Reading mutations in a minibinder against a Marinobacter phosphodiesterase

The target is RNA 2',3'-cyclic phosphodiesterase from Marinobacter. The site spans strands, loops and helices, and mixes many acidic side chains with a few aromatic rings and arginines.

Target sequence: MARLFLGLELPNRVKSNLLEVRETTSGVKGARWQSASQLHLTLVFLGEVNEERMFQLKDALDGNLATVFDLWIEGVGCFGAPSSPRNLWAGTFPEAPVAALHDELRRRLETVGFEFEARRFRPHITLARFRRHSGSVEALLDQWHSEAFGCFPVQEVALFQSTLKPDGSEYTVKERFPLSEPD

Starting binder, 90 residues: GEPVIRPETRERLEAFKARMREAREEQERLRSEGASKEEVDAPHEEQEAAARRFSADELEQMKEVLELQLGDGAMRMAGSAVLIALRKAR

Here is the predicted structure of the unmutated complex.
Amino acid sequence: MARLFLGLELPNRVKSNLLEVRETTSGVKGARWQSASQLHLTLVFLGEVNEERMFQLKDALDGNLATVFDLWIEGVGCFGAPSSPRNLWAGTFPEAPVAALHDELRRRLETVGFEFEARRFRPHITLARFRRHSGSVEALLDQWHSEAFGCFPVQEVALFQSTLKPDGSEYTVKERFPLSEPD
Amino acid sequence: GEPVIRPETRERLEAFKARMREAREEQERLRSEGASKEEVDAPHEEQEAAARRFSADELEQMKEVLELQLGDGAMRMAGSAVLIALRKAR
């Protein structure tokens, strides 16, 4: 059994720009900041997957998932109230091709027996998570809400394995599924 | 109002936009040749870093012009690079 999700890797230059949010911000109480190796965009959470299901998953995702598209990483927001956030994130633009990729991945995985709850897909890159008694991110949001972090061509989807460690999850890429060139 | 941009700064902006378009084309070639992800990203990384060679005054003028062109594609890529460079210069 392996804990898996499908997502997008980010170029190192985009990661470096995202890490500036932590580097230039006075400490925010209770923030657990993502490291460069943890920064990613989750497309589909898969949960625990055994080797037989892994084979079916790889086969279902083979070929023609989507056409390569550009993605801008921009803006900072939070889930939860800014005075006591649960999650601080960087946003993306445009939403439509990322949402389409999310939907196509789920559709293919449903053909091999994966089941997904209906929920709103909100593409984002987690920058920090917060425990109870978090400090406010209002000042941080005032500074960062409209900042840019770079853009890159989305060329493939990565299958990540998540391993829980004392200081947060460790992610490793198990497989990559390339997108198609535009006609 | 209309953006005020010095002629020499506009000329540098147009050259920068052209180099960003070239970087995108180079990324495509590198990907088609099977280059690593780092190699594919390098042309864009180089142009994003090159924006930092502009002065803060030049970057402010470029930002004003590029905000009128907030569409997709190479212009938005150039705009993102200018915004990042301006943040680092402040």

All structures and outcomes here come from a structural model, so treat them as plausible predictions that have not been measured. Each step mutates the current lead, meaning the best design so far. Mutated residues are always the binder's, and the partners they touch are the target's.

Step 1 is R24W in helix 1, where the arginine forms a salt bridge with the target's Asp70. Predicted binding is much weaker, and the model cannot place the binder reliably. A neutral indole probably cannot replace that charge pair.

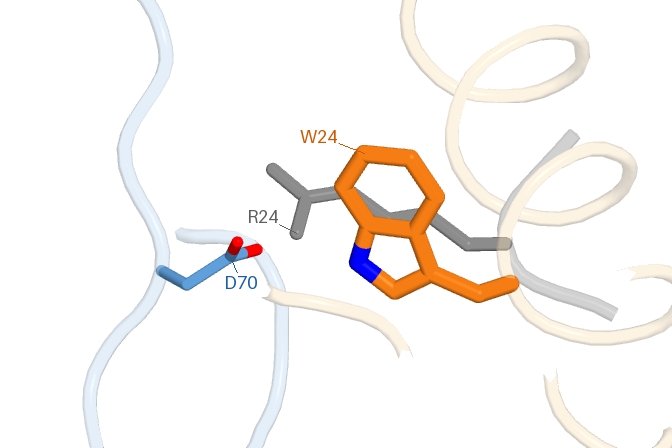
R24W overlaid on the lead's pose, with the old side chain in gray, the new one in orange and the target's Asp70 in blue. The close-ups each come from a single predicted structure, whose polar contacts are dashed; only those that persist from model to model count as bonds in the text.

Step 2, D72Y, changes a loop aspartate with no consistent partner. The variant ranks far worse and has no dependable binding mode. The contacts do not explain why, though the aspartate may support the loop's shape.

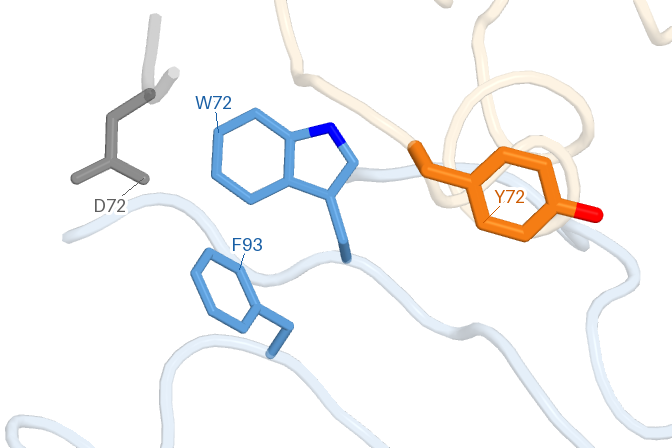
D72Y overlaid on the lead's pose, with target Trp72 and Phe93.

In step 3, I84L alters a helix 4 residue resting against the target's Asn17, Ala148 and Phe149. Predicted affinity falls. Leucine reaches the same partners, while the binder's Asp41 loses touch with the target's Pro11. Isoleucine's branching may simply fit this patch better.

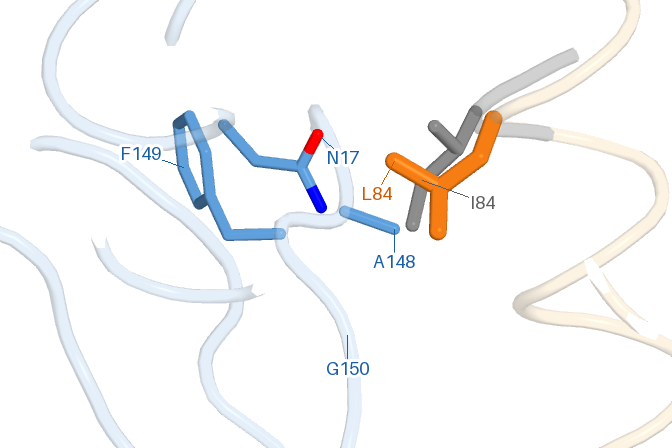
I84L with target Asn17, Ala148 and Phe149.

Next door, step 4 makes L83W, replacing a leucine that lies against the target's Ala148. It scores far below the current lead, with no clear placement. The rigid ring may be too bulky beside this target loop.

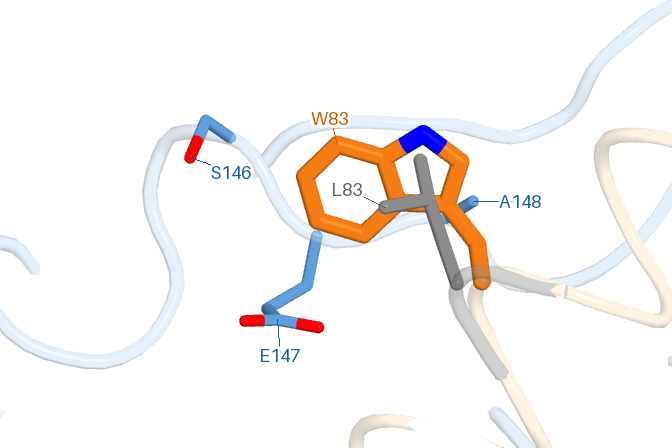
L83W with target Ser146, Glu147 and Ala148.

Step 5 is H44D in helix 2. The histidine touches the target's Arg13 and Cys151 and hydrogen bonds to the arginine. Predicted binding is far weaker and the pose becomes uncertain. Although aspartate could pair with arginine, another negative charge may be costly among the binder's Asp41, Glu45 and Glu48.

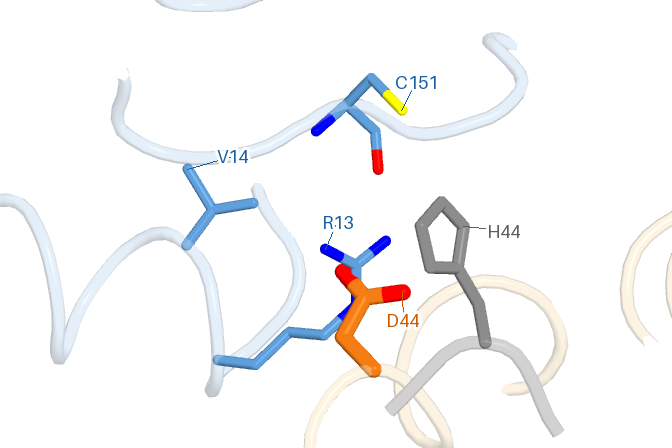
H44D overlaid on the lead's pose, with target Arg13 and Cys151.

Step 6, R31L, replaces an arginine that leans on the target's Gln155 and pairs with Glu181. Predicted affinity drops sharply, and no convincing complex forms. Leucine likely lacks both the reach and the charge for this spot.

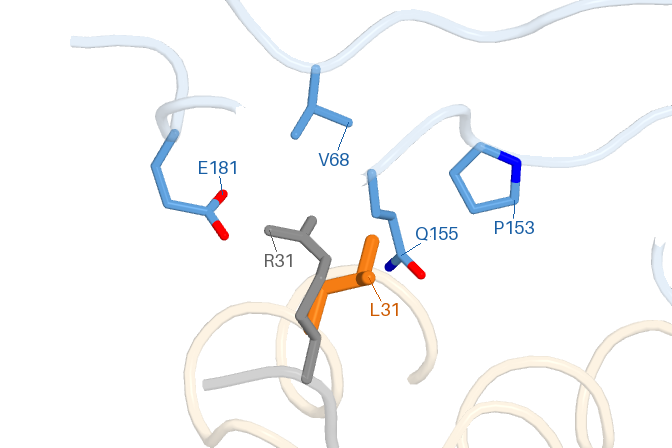
R31L overlaid on the lead's pose, with target Gln155 and Glu181.

Step 7 combines E28G, D41M, E48G and K88N. Glu28 sits near the like-charged Glu181 of the target, Asp41 and Glu48 pair with its Arg13, Asp41 also touches Pro11, and Lys88 pairs with Glu20. The combination ranks worse. The binder adopts a different pose, with Met41 against the target's Trp72 and Phe93 and the other new residues disengaged. Losing several salt bridges may have released the original orientation, but no single mutation can be blamed.

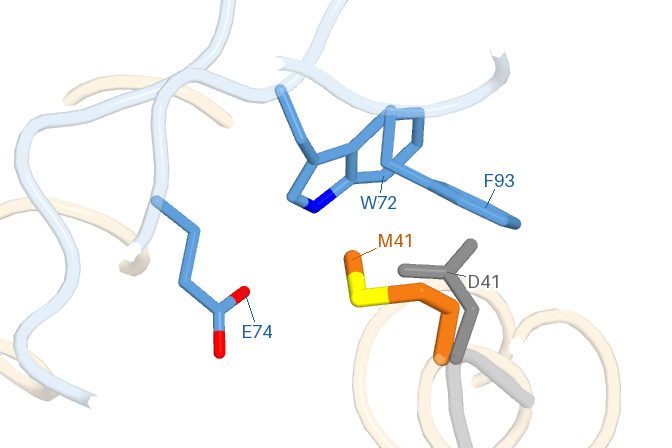
D41M with target Trp72, Glu74 and Phe93, the old binder overlaid on the variant's pose.

Step 8 makes S32R at a helix 1 serine with no lasting target contact. Predicted binding is much stronger, and this becomes the current lead. Arg32 lies along the target's Glu181 and hydrogen bonds to the backbone of Pro182, while the binder's Arg31 gains packing with Pro153 and Glu181. Around the target's Arg13, the binder's Glu48 gains packing, Asp41 loses it and His44 loses its hydrogen bond. A long, positive side chain probably helps by reaching the target's acidic tail.

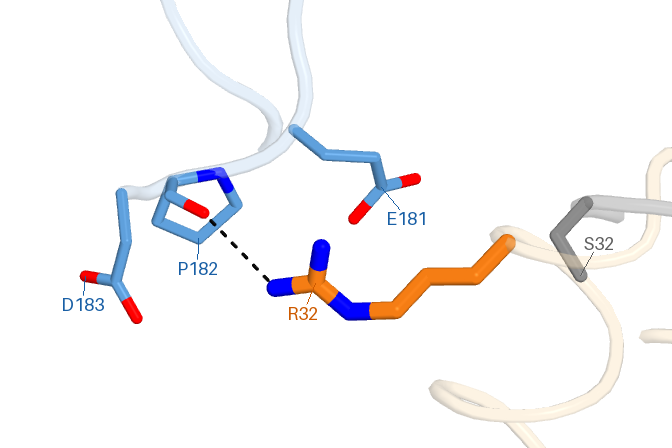
S32R with target Glu181, Pro182 and Asp183.

With Arg32 in place, step 9 tries V40I, where valine just grazes the target's Pro153 and Gln155. It scores below the current lead. Isoleucine makes no closer contact, and the binder's Lys88 loses a hydrogen bond to the target's Asn17. Nothing local accounts for the result.

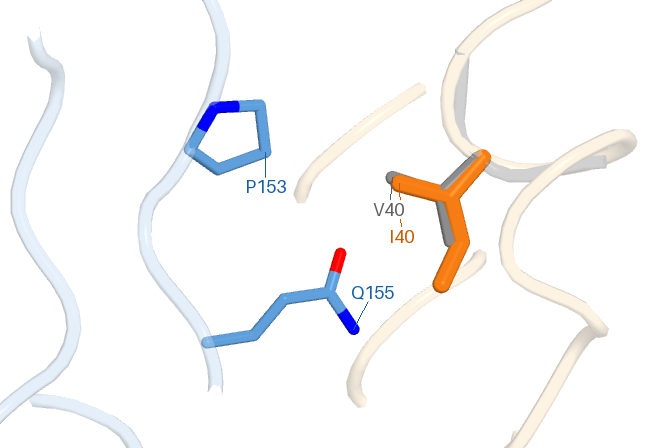
V40I with target Pro153 and Gln155.

Step 10 groups R32W, K37V, R76V and I84W. Arg32 holds the target's tail, and Lys37 pairs with its Glu9 and Glu156, close to Arg176. Arg76 pairs with Glu74 and lies across Trp72 and Phe93, while Ile84 touches Ala148 and Phe149. Predicted affinity falls steeply and the placement is unreliable. Removing three positive side chains that face acids is a plausible cause, though the effects cannot be separated.

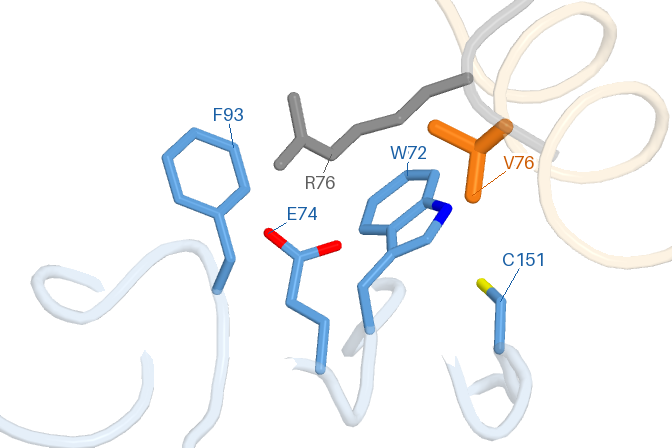
R76V overlaid on the lead's pose, with target Trp72, Glu74 and Phe93.

Step 11 is G73P, at the start of helix 4, where glycine only brushes the target's Trp72. The variant ranks better and becomes the current lead. Proline now packs against that tryptophan. At the target's Asn17, the binder's Ile84 gains contact and Lys88 loses its hydrogen bond. Proline suits both aromatic faces and the first turn of a helix, so packing and stiffening may each contribute.

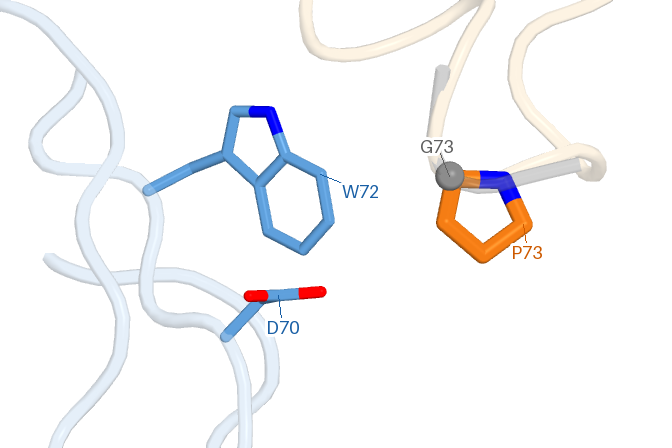
G73P with target Asp70 and Trp72.

Step 12 brings E48Q, R76H, M77F and L83H together. Glu48 engages the target's Arg13 and Asn17, and Arg76 its Trp72, Glu74 and Phe93. Met77 touches Asp70, Trp72 and Cys151, and Leu83 touches Ala148. This set scores far below the current lead, without a settled pose. Lost salt bridges or crowding by the new rings could be responsible.

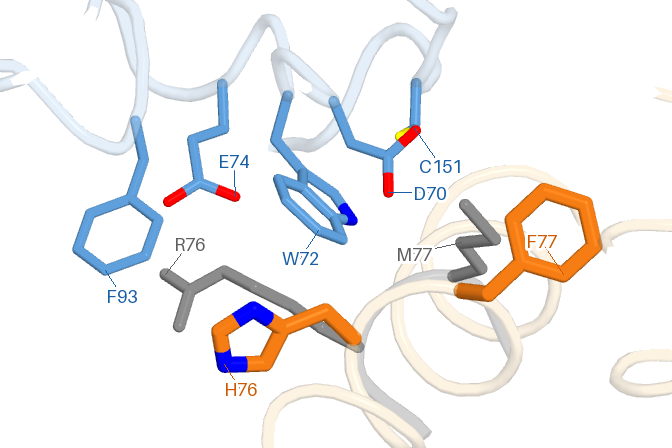
R76H and M77F overlaid on the lead's pose, with target Asp70, Trp72, Glu74, Phe93 and Cys151.

In step 13, R87L replaces an arginine that bridges the target's Glu20 and Glu147, rests on Trp144 and hydrogen bonds to the Ala148 backbone. Predicted binding is far weaker, and the model finds no trustworthy arrangement. Leucine could offer packing but none of the polar bonds, which likely explains the loss.

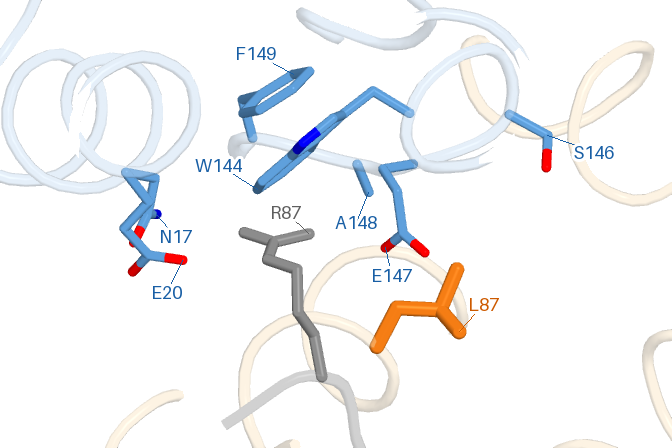
R87L overlaid on the lead's pose, with target Glu20, Trp144, Glu147 and Ala148.

Step 14, S80I, changes a serine in light contact with the target's Trp72, Ala148, Gly150 and Cys151. It ranks much worse. Isoleucine does pack against the first three, but the binder's Arg76 loses a backbone hydrogen bond to the target's Trp72. A nonpolar, beta-branched side chain may sit poorly against the target backbone here.

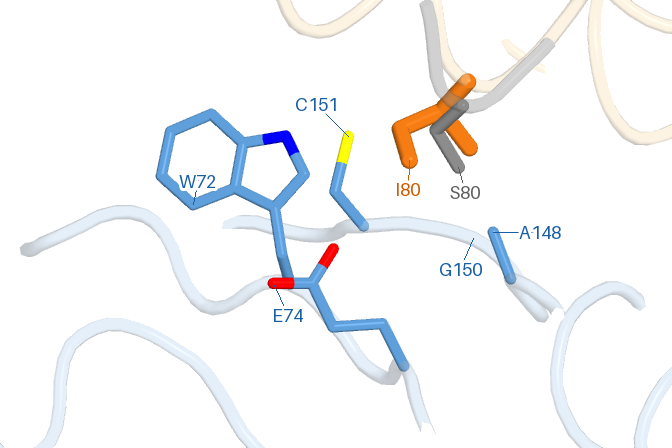
S80I with target Trp72, Ala148 and Gly150.

Step 15 is E45W, where glutamate lies against the target's Arg13. Predicted affinity falls a long way, leaving the pose unresolved. Tryptophan can stack with arginine, but there may be no room for it here.

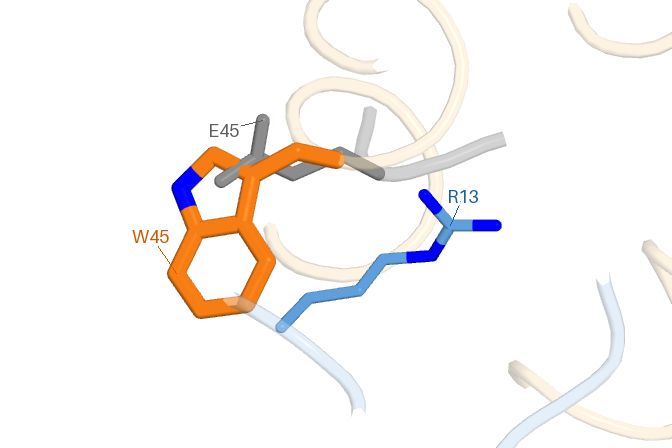
E45W with target Arg13.

Step 16 combines R12K, H44A, E45V and L83K. Arg12 has no regular partner, His44 contacts the target's Arg13 and Cys151 and bonds to the latter's backbone, Glu45 touches Arg13, and Leu83 touches Ala148. Predicted affinity rises, so all four pass into the current lead.

Lys12 remains out of contact, Ala44 and Val45 both rest against the target's Arg13, and Lys83 keeps the Ala148 contact while hydrogen bonding to the Ser146 backbone. The binder's Ser80 gains a bond to the Gly150 backbone, although Arg76 loses its backbone bond to Trp72 and Met77 leaves Trp72 and Cys151. The new hydrogen bonds and a more positive binder may suit this acidic site, but no mutation can be credited alone.

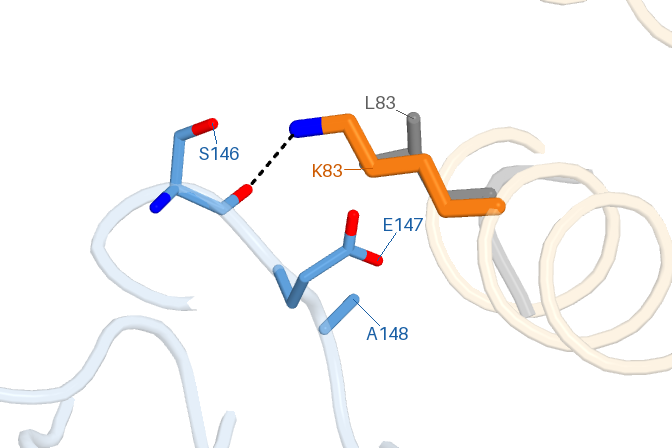
L83K with target Ser146, Glu147 and Ala148.

Step 17, E48D, shortens a glutamate that packs and pairs with the target's Arg13 and hydrogen bonds to Asn17. Predicted binding is about the same, and Glu48 stays. Aspartate retains only the salt bridge, suggesting that charge matters more than length.

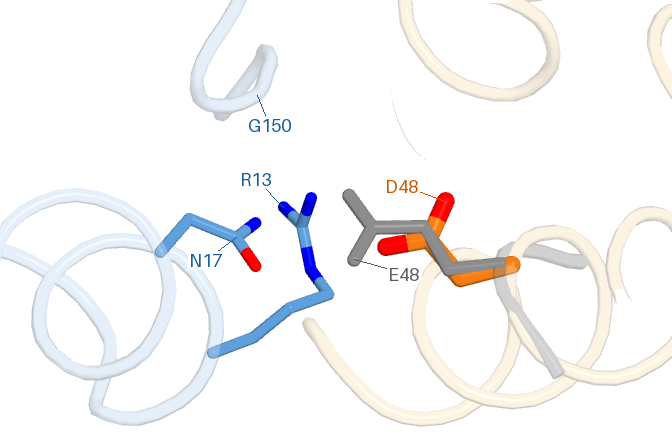
E48D with target Arg13 and Asn17.

Step 18 is S80H, at the serine now bonded to the target's Gly150 backbone. It scores roughly level with the current lead and is not kept. Histidine preserves that bond, adds one to Glu74 and packs against Trp72, Glu74, Ala148 and Gly150. The cost of burying a polar ring may offset these gains. Size alone therefore seems unlikely to explain the isoleucine result.

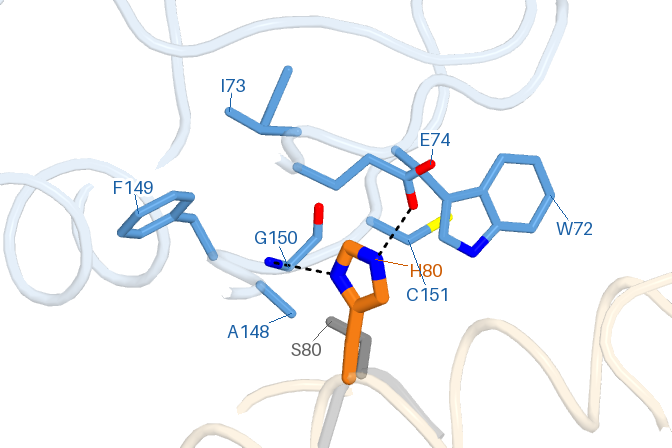
S80H with target Trp72, Glu74, Ala148 and Gly150.

The best design overall comes from step 16 and carries R12K, S32R, H44A, E45V, G73P and L83K. It ranks far better than the start, and its interface is predicted with confidence.

Final binder: GEPVIRPETREKLEAFKARMREAREEQERLRREGASKEEVDAPAVEQEAAARRFSADELEQMKEVLELQLGDPAMRMAGSAVKIALRKAR

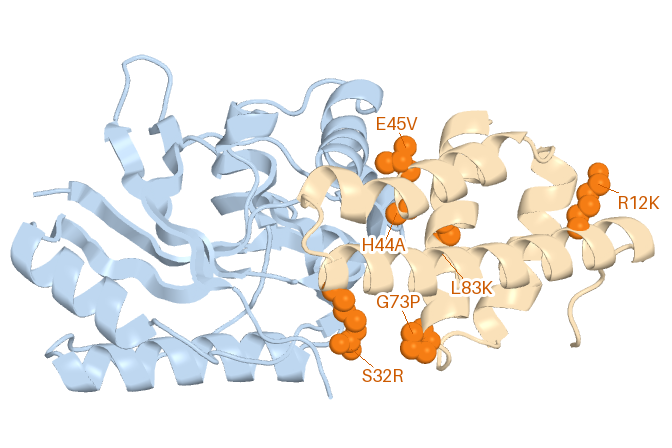
The final complex, with the target in pale blue, the binder in pale orange and side chains that differ from the start as orange spheres.

Against this target, the predictions favor long, positive binder side chains facing the acids. Single mutations support arginine at 24, 31, 32 and 87, while Lys37, Arg76 and Lys88 make salt bridges but were only changed in groups. Around the target's Arg13, the favored arrangement has acids at binder positions 41 and 48, with compact nonpolar residues accepted at 44 and 45. Helix 4 does best with proline at 73, isoleucine at 84 and a hydrogen-bonding residue at 80, and it accommodates lysine at 83.

The predictions argue against hydrophobic replacements for the interface arginines, tryptophan at 45 or 83, aspartate at 44, isoleucine at 40 or 80, and tyrosine in place of the binder's loop Asp72.